Q: What is the target?

A: It is a VapC family toxin from a type II toxin-antitoxin system of Salinibacter sp., and the design is a helical minibinder. All structures and binding outcomes here are computed predictions, not laboratory measurements.

Q: The target sequence is: MKLLLDTYTLIYALARPDDLKEPAQTELADPENEVFFTPANVWEIEIKVSIGKLERPATDVVRAAQSSFTELLISSAHAATAGQLPMHHRDPFDRVIIAQGQEEGCTIVTPDDKFPLYDVDVIDG

The starting binder is: SYEEKFALIKELAENGQYEEALIKSAELLYEMDEDGSYSDEEFNQVEKYFFALFVALDNGDKEPLEEVIEENS

Predicted structure:
């Protein structure tokens, strides 16, 4: 499977992997799975920290993610798809992640109960 | 106000200040969501800027941003 991590799951996978739920732990540990992160994860951290909505993680998430996972680059197609998504979820970074999952055929690993409302496969993170 | 914040985002984007425009658009989208009184259309107008700015900053493709600016000029 191609796994795409949401920002919460990425931070925990890198810093506190044992705190992830069992489905996420199992699939992230499976060597047959390809694990992706996205520039949307990085931008979400930086912007939410800058506006006071997230405490900066102690882990250097960018460096650790580049070492551990594959970066799934953002395209204009991903942005266009994100703009057309139903308004079940209004977090713009999560809407990009959903769009990437749809366009690239990824299963999204996330604890967020709004992700399953979209046409994308989800693993509880 | 919403009108003033969105006008600033448009100005920043038109002036090539993409990172500041992206940050301001994210802030406005979060504020609009927390308020809860904005329509999907009002939200989507700001969100189009956010996505176009994100693409321009992340991969250098400015075409989506140019289209959004043209639609709003």
């Amino acid at each position: 499977m191609k796994l795409l991590l949401d920002t919460y799951t990425l931070i925990y996978a890198l810093a506190r992997p044992d705190d992830l739920k069992e489905p996420a732990q199992t699939e992230l540990a499976d060597p047959e799975n390809e694990v992706f992160f996205t520039p949307a994860n990085v931008w979400e951290i930086e912007i939410k920290v800058s506006i006071g909505k997230l405490e900066r993680p102690a882990t250097d998430v960018v460096r650790a993610a580049q070492s551990s996972f594959t970066e799934l680059l953002i395209s204009s197609a991903h942005a266009a798809t994100a703009g057309q998504l139903p308004m079940h979820h209004r977090d713009p970074f999560d809407r990009v992640i959903i769009a990437q999952g749809q366009e690239e055929g990824c299963t999204i690993v996330t604890p967020d109960d709004k992700f399953p409302l979209y046409d994308v496969d989800v693993i509880d993170g | 106000s919403y009108e003033e914040k969105f006008a600033l985002i448009k100005e920043l984007a038109e002036n090539g200040q993409y990172e500041e425009a992206l940050i301001k658009s994210a802030e406005l989208l979060y504020e609009m969501d927390e308020d809860g009184s904005y329509s999907d259309e009002e939200f989507n107008q700001v969100e189009k800027y956010f996505f176009a700015l994100f693409v321009a900053l992340d991969n250098g493709d400015k075409e989506p941003l140019e289209e959004v600016i043209e639609e709003n000029s």

Where do they meet?

A: The target's site includes a helical stretch around Trp43, Ile47 and Ile51, another around Ala79 and Gly83, and the region from Met87 to Val96. The binder faces it mainly with its second and third helices. Each candidate is made from, and compared with, the best design so far, called the template.

Q: Is Tyr30Arg+Phe51Ser favourable for binding?

A: No, it is predicted to be highly unfavourable. In the template, Tyr30 rests against the target's Lys48, Ile51, Lys53, Pro92 and Phe93, while Phe51 covers its Ala79, Ala82, Gly83, Pro92 and Val96. The candidate has no reliable placement on the target. Arginine may be repelled by the lysines, and serine is probably too small and polar for the patch, but their effects cannot be separated.

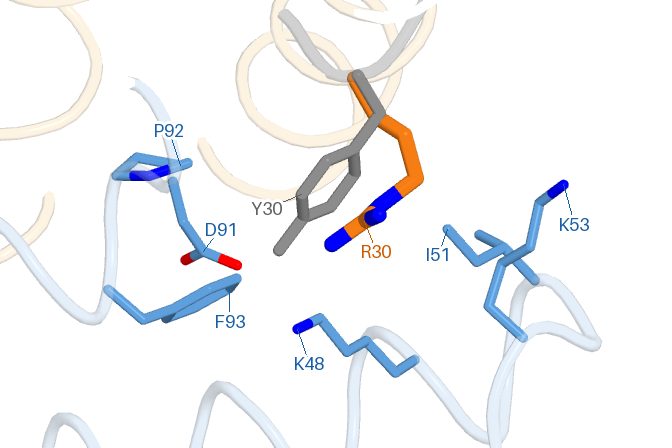
Tyr30Arg, with the binder's old side chain in gray, its new one in orange, and target residues including Lys48, Ile51, Lys53 and Phe93 in blue. Dashes in these pictures mark polar contacts in a single prediction; only those that persist from model to model count as bonds in the text.

Q: Where does Tyr38Glu+Phe50His land relative to the template?

A: Far below it in the prediction. Binder loop residue Tyr38 has a backbone hydrogen bond to the target's Arg90, which Glu38 hardly reaches. His50 keeps phenylalanine's contacts with the target's Pro92 and Phe93, but a more polar ring may suit those nonpolar partners less well.

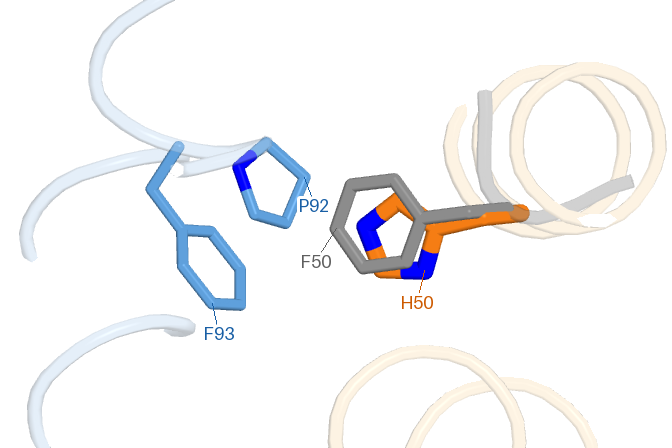
Phe50His beside the target's Pro92 and Phe93.

Q: After Asn59Tyr+Pro64Ser, does the binder attach better?

A: No, it is expected to attach much less well. Asn59, in the binder's third helix, hydrogen-bonds to the backbone of the target's Ile74. Tyr59 trades that bond for packing against Leu73 and Ile74, possibly a poor exchange. Ser64, like the proline, only grazes the target's Ser76.

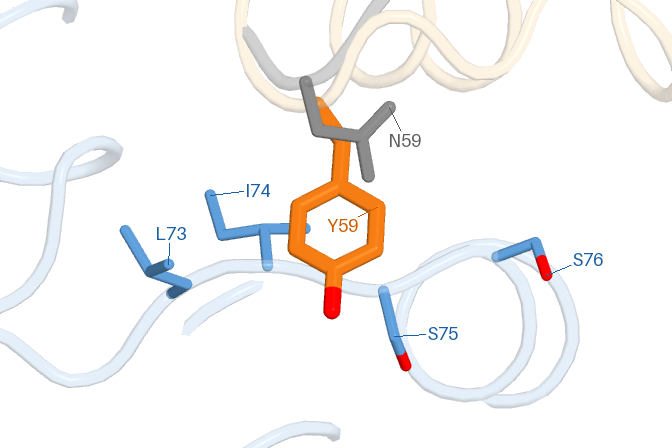
Asn59Tyr with the target's Leu73, Ile74, Ser75 and Ser76.

Q: True or false: Glu34Ser+Phe54Lys and the template are predicted to bind about equally?

A: False; predicted binding is far worse, and no dependable complex emerges. Serine cannot make the salt bridge from binder Glu34 to the target's Lys53. Binder Phe54 sits among the target's Pro39, Ala40, Trp43, Ile74 and Val96, nonpolar surroundings where a charged lysine is probably costly.

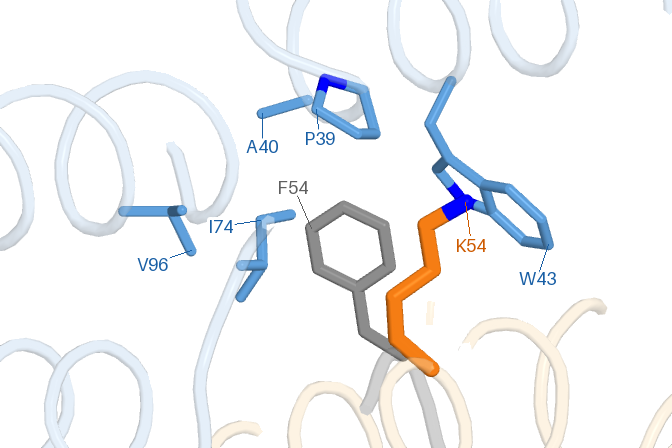
Phe54Lys among the target's Pro39, Ala40, Trp43, Ile74 and Val96.

Q: Is there any binding penalty from Asp40Leu+Asn59Tyr?

A: Yes, a large predicted one. Binder Asp40 touches the target's Met87 and forms a salt bridge with Arg90, whereas uncharged Leu40 only brushes Met87. Tyr59 lies against the target's Ile74 and Ser75, again without the hydrogen bond. The binder also loses its bonds from Tyr38 and Asn44, so lost polar pairings are a plausible cause.

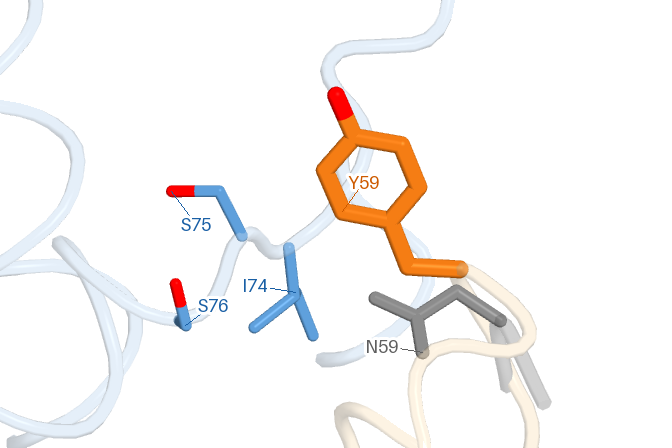
Asn59Tyr near the target's Ile74, Ser75 and Ser76.

Q: How does Leu22Tyr+Phe43His change affinity?

A: It probably lowers it sharply, and the prediction finds no convincing bound arrangement. In the template, Leu22 fits against the target's Trp43 and Ile47, and the binder's Phe43 against the target's Met87 and Arg90. Tyrosine may crowd the first spot, and histidine may be too polar for the second.

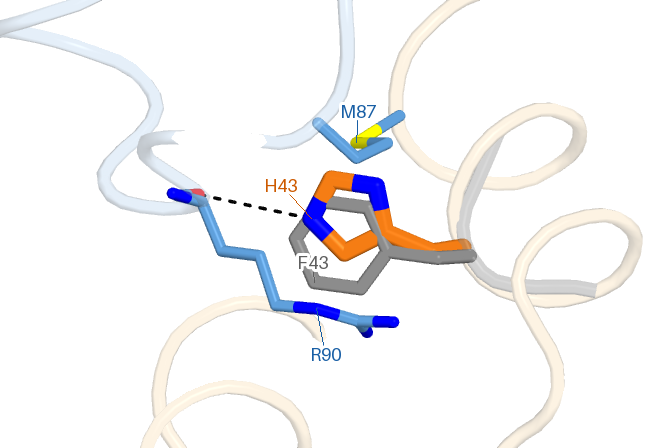
Phe43His next to the target's Met87 and Arg90.

Q: Does Asp58Ser+Pro64Tyr favour binding?

A: Yes, the prediction is favourable. Binder Asp58 presses on the target's Pro39, while Ser58 only skims Pro39, Trp43 and Ile74, perhaps relieving this nonpolar area of an awkward charge. In the fourth helix, Pro64 scarcely meets the target, but Tyr64 reaches its Ala79. Either change could be responsible, and both enter the template.

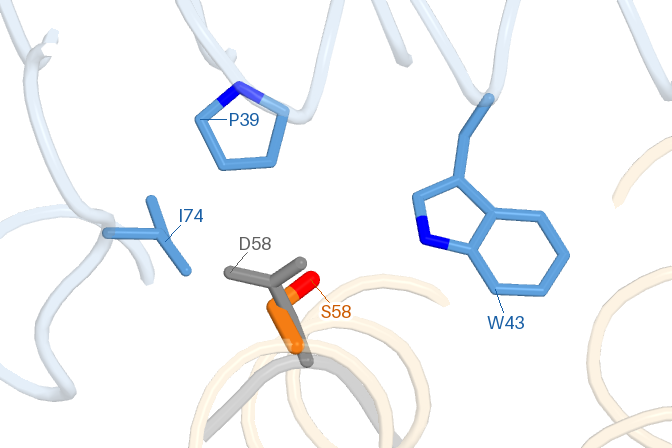
Asp58Ser with the target's Pro39, Trp43 and Ile74.

Q: Where does Ser39Tyr+Phe43Tyr stand against the template?

A: Below it, as modelled. Binder loop residue Ser39 grazes the target's Arg90, and Tyr39 finds no lasting partner. Tyr43 swaps packing on the target's Met87 and Arg90 for a hydrogen bond to the Arg90 backbone. The salt bridge to Arg90 passes from binder Asp40 to Asp33, and this reshuffling apparently does not repay the lost packing.

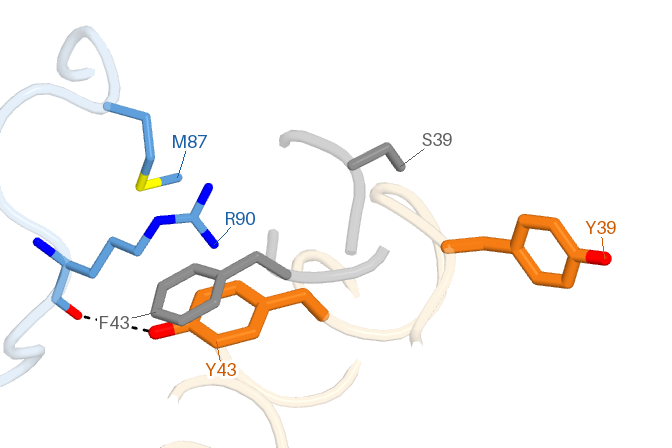
Phe43Tyr and Ser39Tyr near the target's Met87 and Arg90.

Q: Does the binder hold on better with Glu27Tyr+Glu47Asp?

A: No, its predicted hold is weaker. Glu27 touches the target's Ile51; Tyr27 adds Ile47 and Ser50, hydrogen-bonding to the latter. The shorter Asp47 keeps the salt bridge to the target's Arg95 but packs on Met87 instead. The binder shifts, and its Glu19, Leu22 and Ala26 lose contacts around the target's Trp43 and Ile47, which may outweigh the gains.

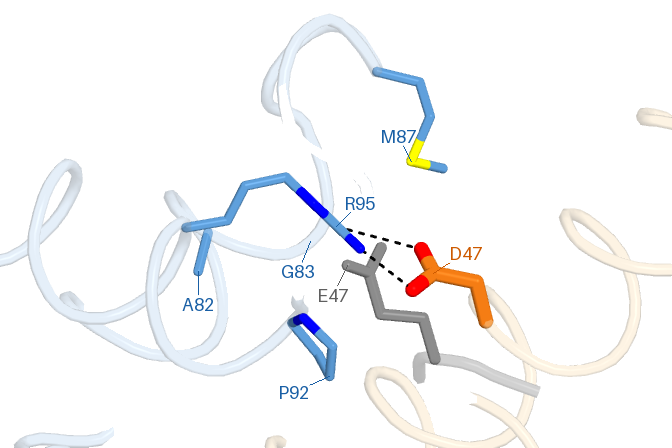
Glu47Asp with target residues including Met87, Pro92 and Arg95.

Q: True or false: Glu19Ile+Phe43Leu leaves predicted binding about the same?

A: False; it is predicted to be worse. Binder Glu19 leans on the target's Trp43, which Ile19 hardly contacts. Binder Leu43 still meets the target's Arg90 but no longer Met87. Both replacements are hydrophobic, yet both pack less, suggesting that reach and shape matter here.

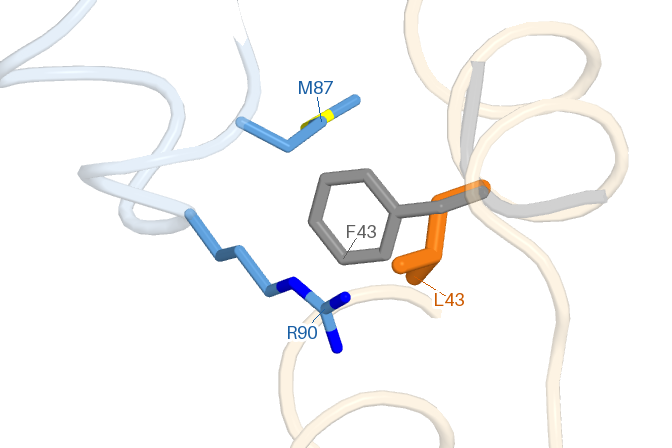
Phe43Leu beside the target's Met87 and Arg90.

Q: Does Phe43Tyr+Phe51Glu carry a binding penalty?

A: Yes, a heavy one in the prediction. This time binder Tyr43 keeps its packing while bonding to the target's Arg90 backbone. Glu51 gains a salt bridge to the target's Arg95 and a hydrogen bond to the Gly83 backbone, but leaves Ala79, Pro92 and Val96. The new polar links seem a poor substitute for covering that hydrophobic surface.

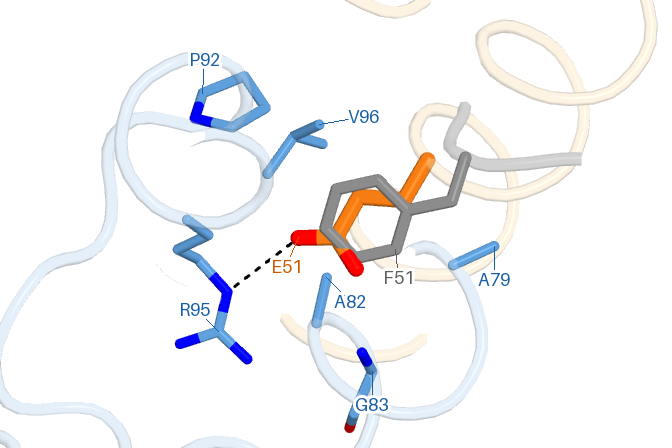
Phe51Glu with the target's Ala79, Ala82, Gly83, Pro92, Arg95 and Val96.

Q: What does Leu22Arg+Val55Met do to affinity?

A: It is expected to lower it greatly. Arg22 keeps the target's Trp43 but loses Ile47, bringing charge to a nonpolar spot. Val55 contacts the target's Ser75 and Ser76, and the longer Met55 adds Ile74 and Ala79. The binder's Tyr64 loses Ala79, so methionine may merely displace a neighbour.

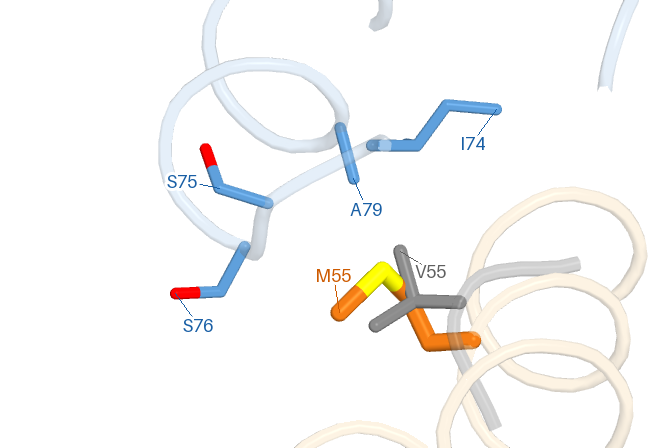
Val55Met with the target's Ile74, Ser75, Ser76 and Ala79.

Q: Is Glu47Leu+Ser58Phe a favourable change?

A: No, the modelled effect is strongly unfavourable. Binder Leu47 gives up the salt bridge to the target's Arg95 and packs on Met87, Pro92 and Arg95. Phe58 presses on the target's Pro39 and Trp43, which serine only skims. Hydrogen bonds from binder Tyr38 and Asn44 disappear, so the added bulk may disturb the fit, though the contacts do not settle the cause.

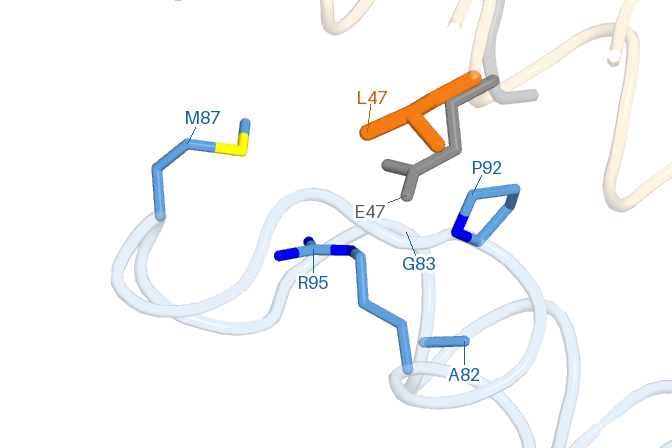
Glu47Leu with target residues including Met87, Pro92 and Arg95.

Q: Where does Asn44Arg+Glu47Phe fall relative to the template?

A: Above it, by prediction. Arg44 keeps asparagine's hydrogen bond to the target's Gly83 backbone, adds one to the Leu85 backbone and lies along Met87, despite the like charge of Arg95 nearby. Binder Phe47 forfeits the salt bridge but spreads over the target's Ala82, Gly83, Pro92 and Arg95. Backbone bonding and a broad ring plausibly both help, although neither is isolated. The template takes on both changes.

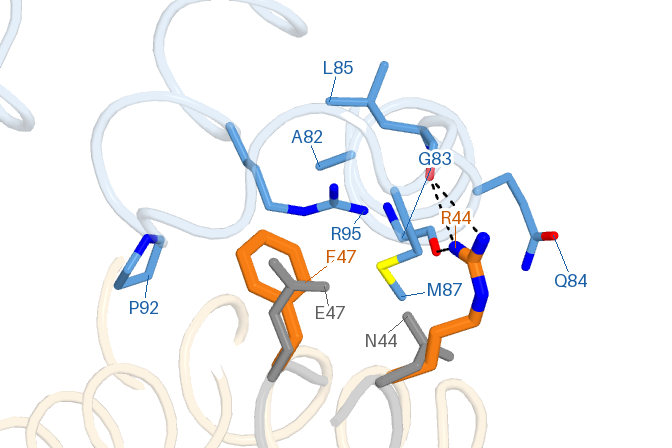
Glu47Phe and Asn44Arg with target residues including Gly83, Leu85, Met87, Pro92 and Arg95.

Q: Does Ala26Ser+Asp40Glu make the binder attach better?

A: No, it is predicted to attach about as before. Ser26 packs on the target's Ile47, which alanine only brushes, while binder Ile23 loses that contact. Glu40 keeps the target's Met87 but not the salt bridge to Arg90, so that bridge seems dispensable here. Neither change is kept.

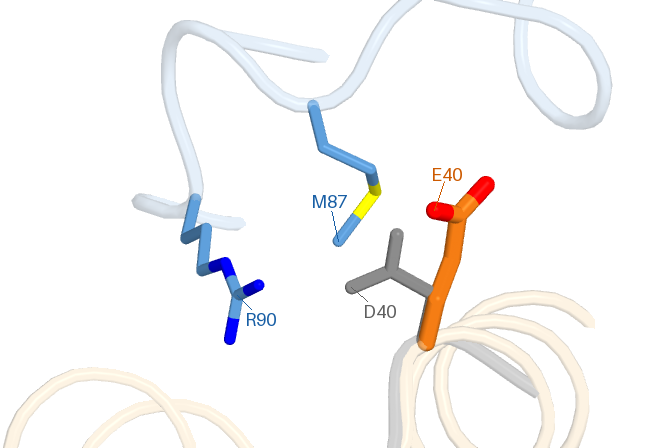
Asp40Glu near the target's Met87 and Arg90.

Q: True or false: Leu29Phe+Arg44Tyr is predicted to bind about as well as the template?

A: False; its computed binding is much worse. Leu29 contacts the target's Pro92, and Phe29 extends to Arg90 and Asp91. Tyr44 keeps the bond to the target's Leu85 backbone and packs on Gly83 and Met87, but loses the Gly83 bond. Binder Tyr30 leaves Pro92 and Glu34 loses its salt bridge to the target's Lys53, suggesting that the added rings unsettle the second helix.

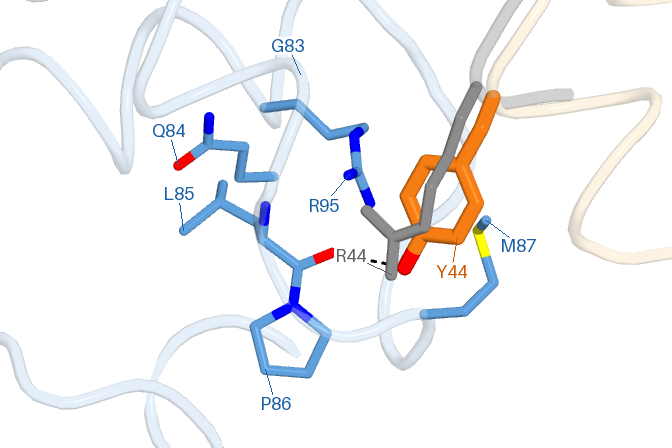
Arg44Tyr with target residues including Gly83, Leu85, Met87 and Arg95.

Q: Which design comes out best overall?

A: The one carrying Asn44Arg+Glu47Phe+Asp58Ser+Pro64Tyr. It is predicted to bind better than the start, with a confidently modelled interface. Its sequence is: SYEEKFALIKELAENGQYEEALIKSAELLYEMDEDGSYSDEEFRQVFKYFFALFVALSNGDKEYLEEVIEENS

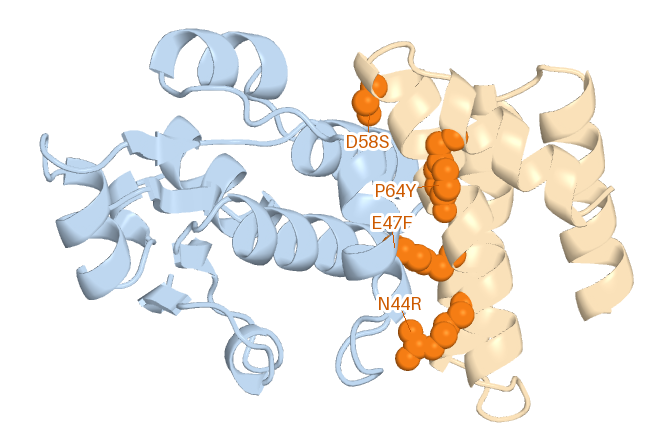
The whole final complex, with the target pale blue, the binder pale orange and side chains that differ from the start as orange spheres.

Q: What does this target want from a binder?

A: The predictions favour an aromatic face on the binder's third helix: Phe43 against the target's Met87 and Arg90, Phe47 and Phe50 around Pro92, Phe51 over Ala79 and Val96, and Phe54 by Trp43 and Ile74. On the second helix, they favour keeping Leu22 against the target's Trp43 and Ile47, Leu29 against Pro92, and Tyr30 by Ile51.

Around this core, they favour side chains that hydrogen-bond to the target's backbone, namely Arg44 and Asn59, with acidic Glu34 facing the target's Lys53. A small, uncharged Ser58 and an aromatic Tyr64 complete the preferred binder.

They argue against charged or polar replacements for the binder's core phenylalanines and Leu22, and against adding rings at binder positions 29, 58 or 59, even where contact grows. Because every candidate pairs its changes, these preferences for individual positions remain inferences.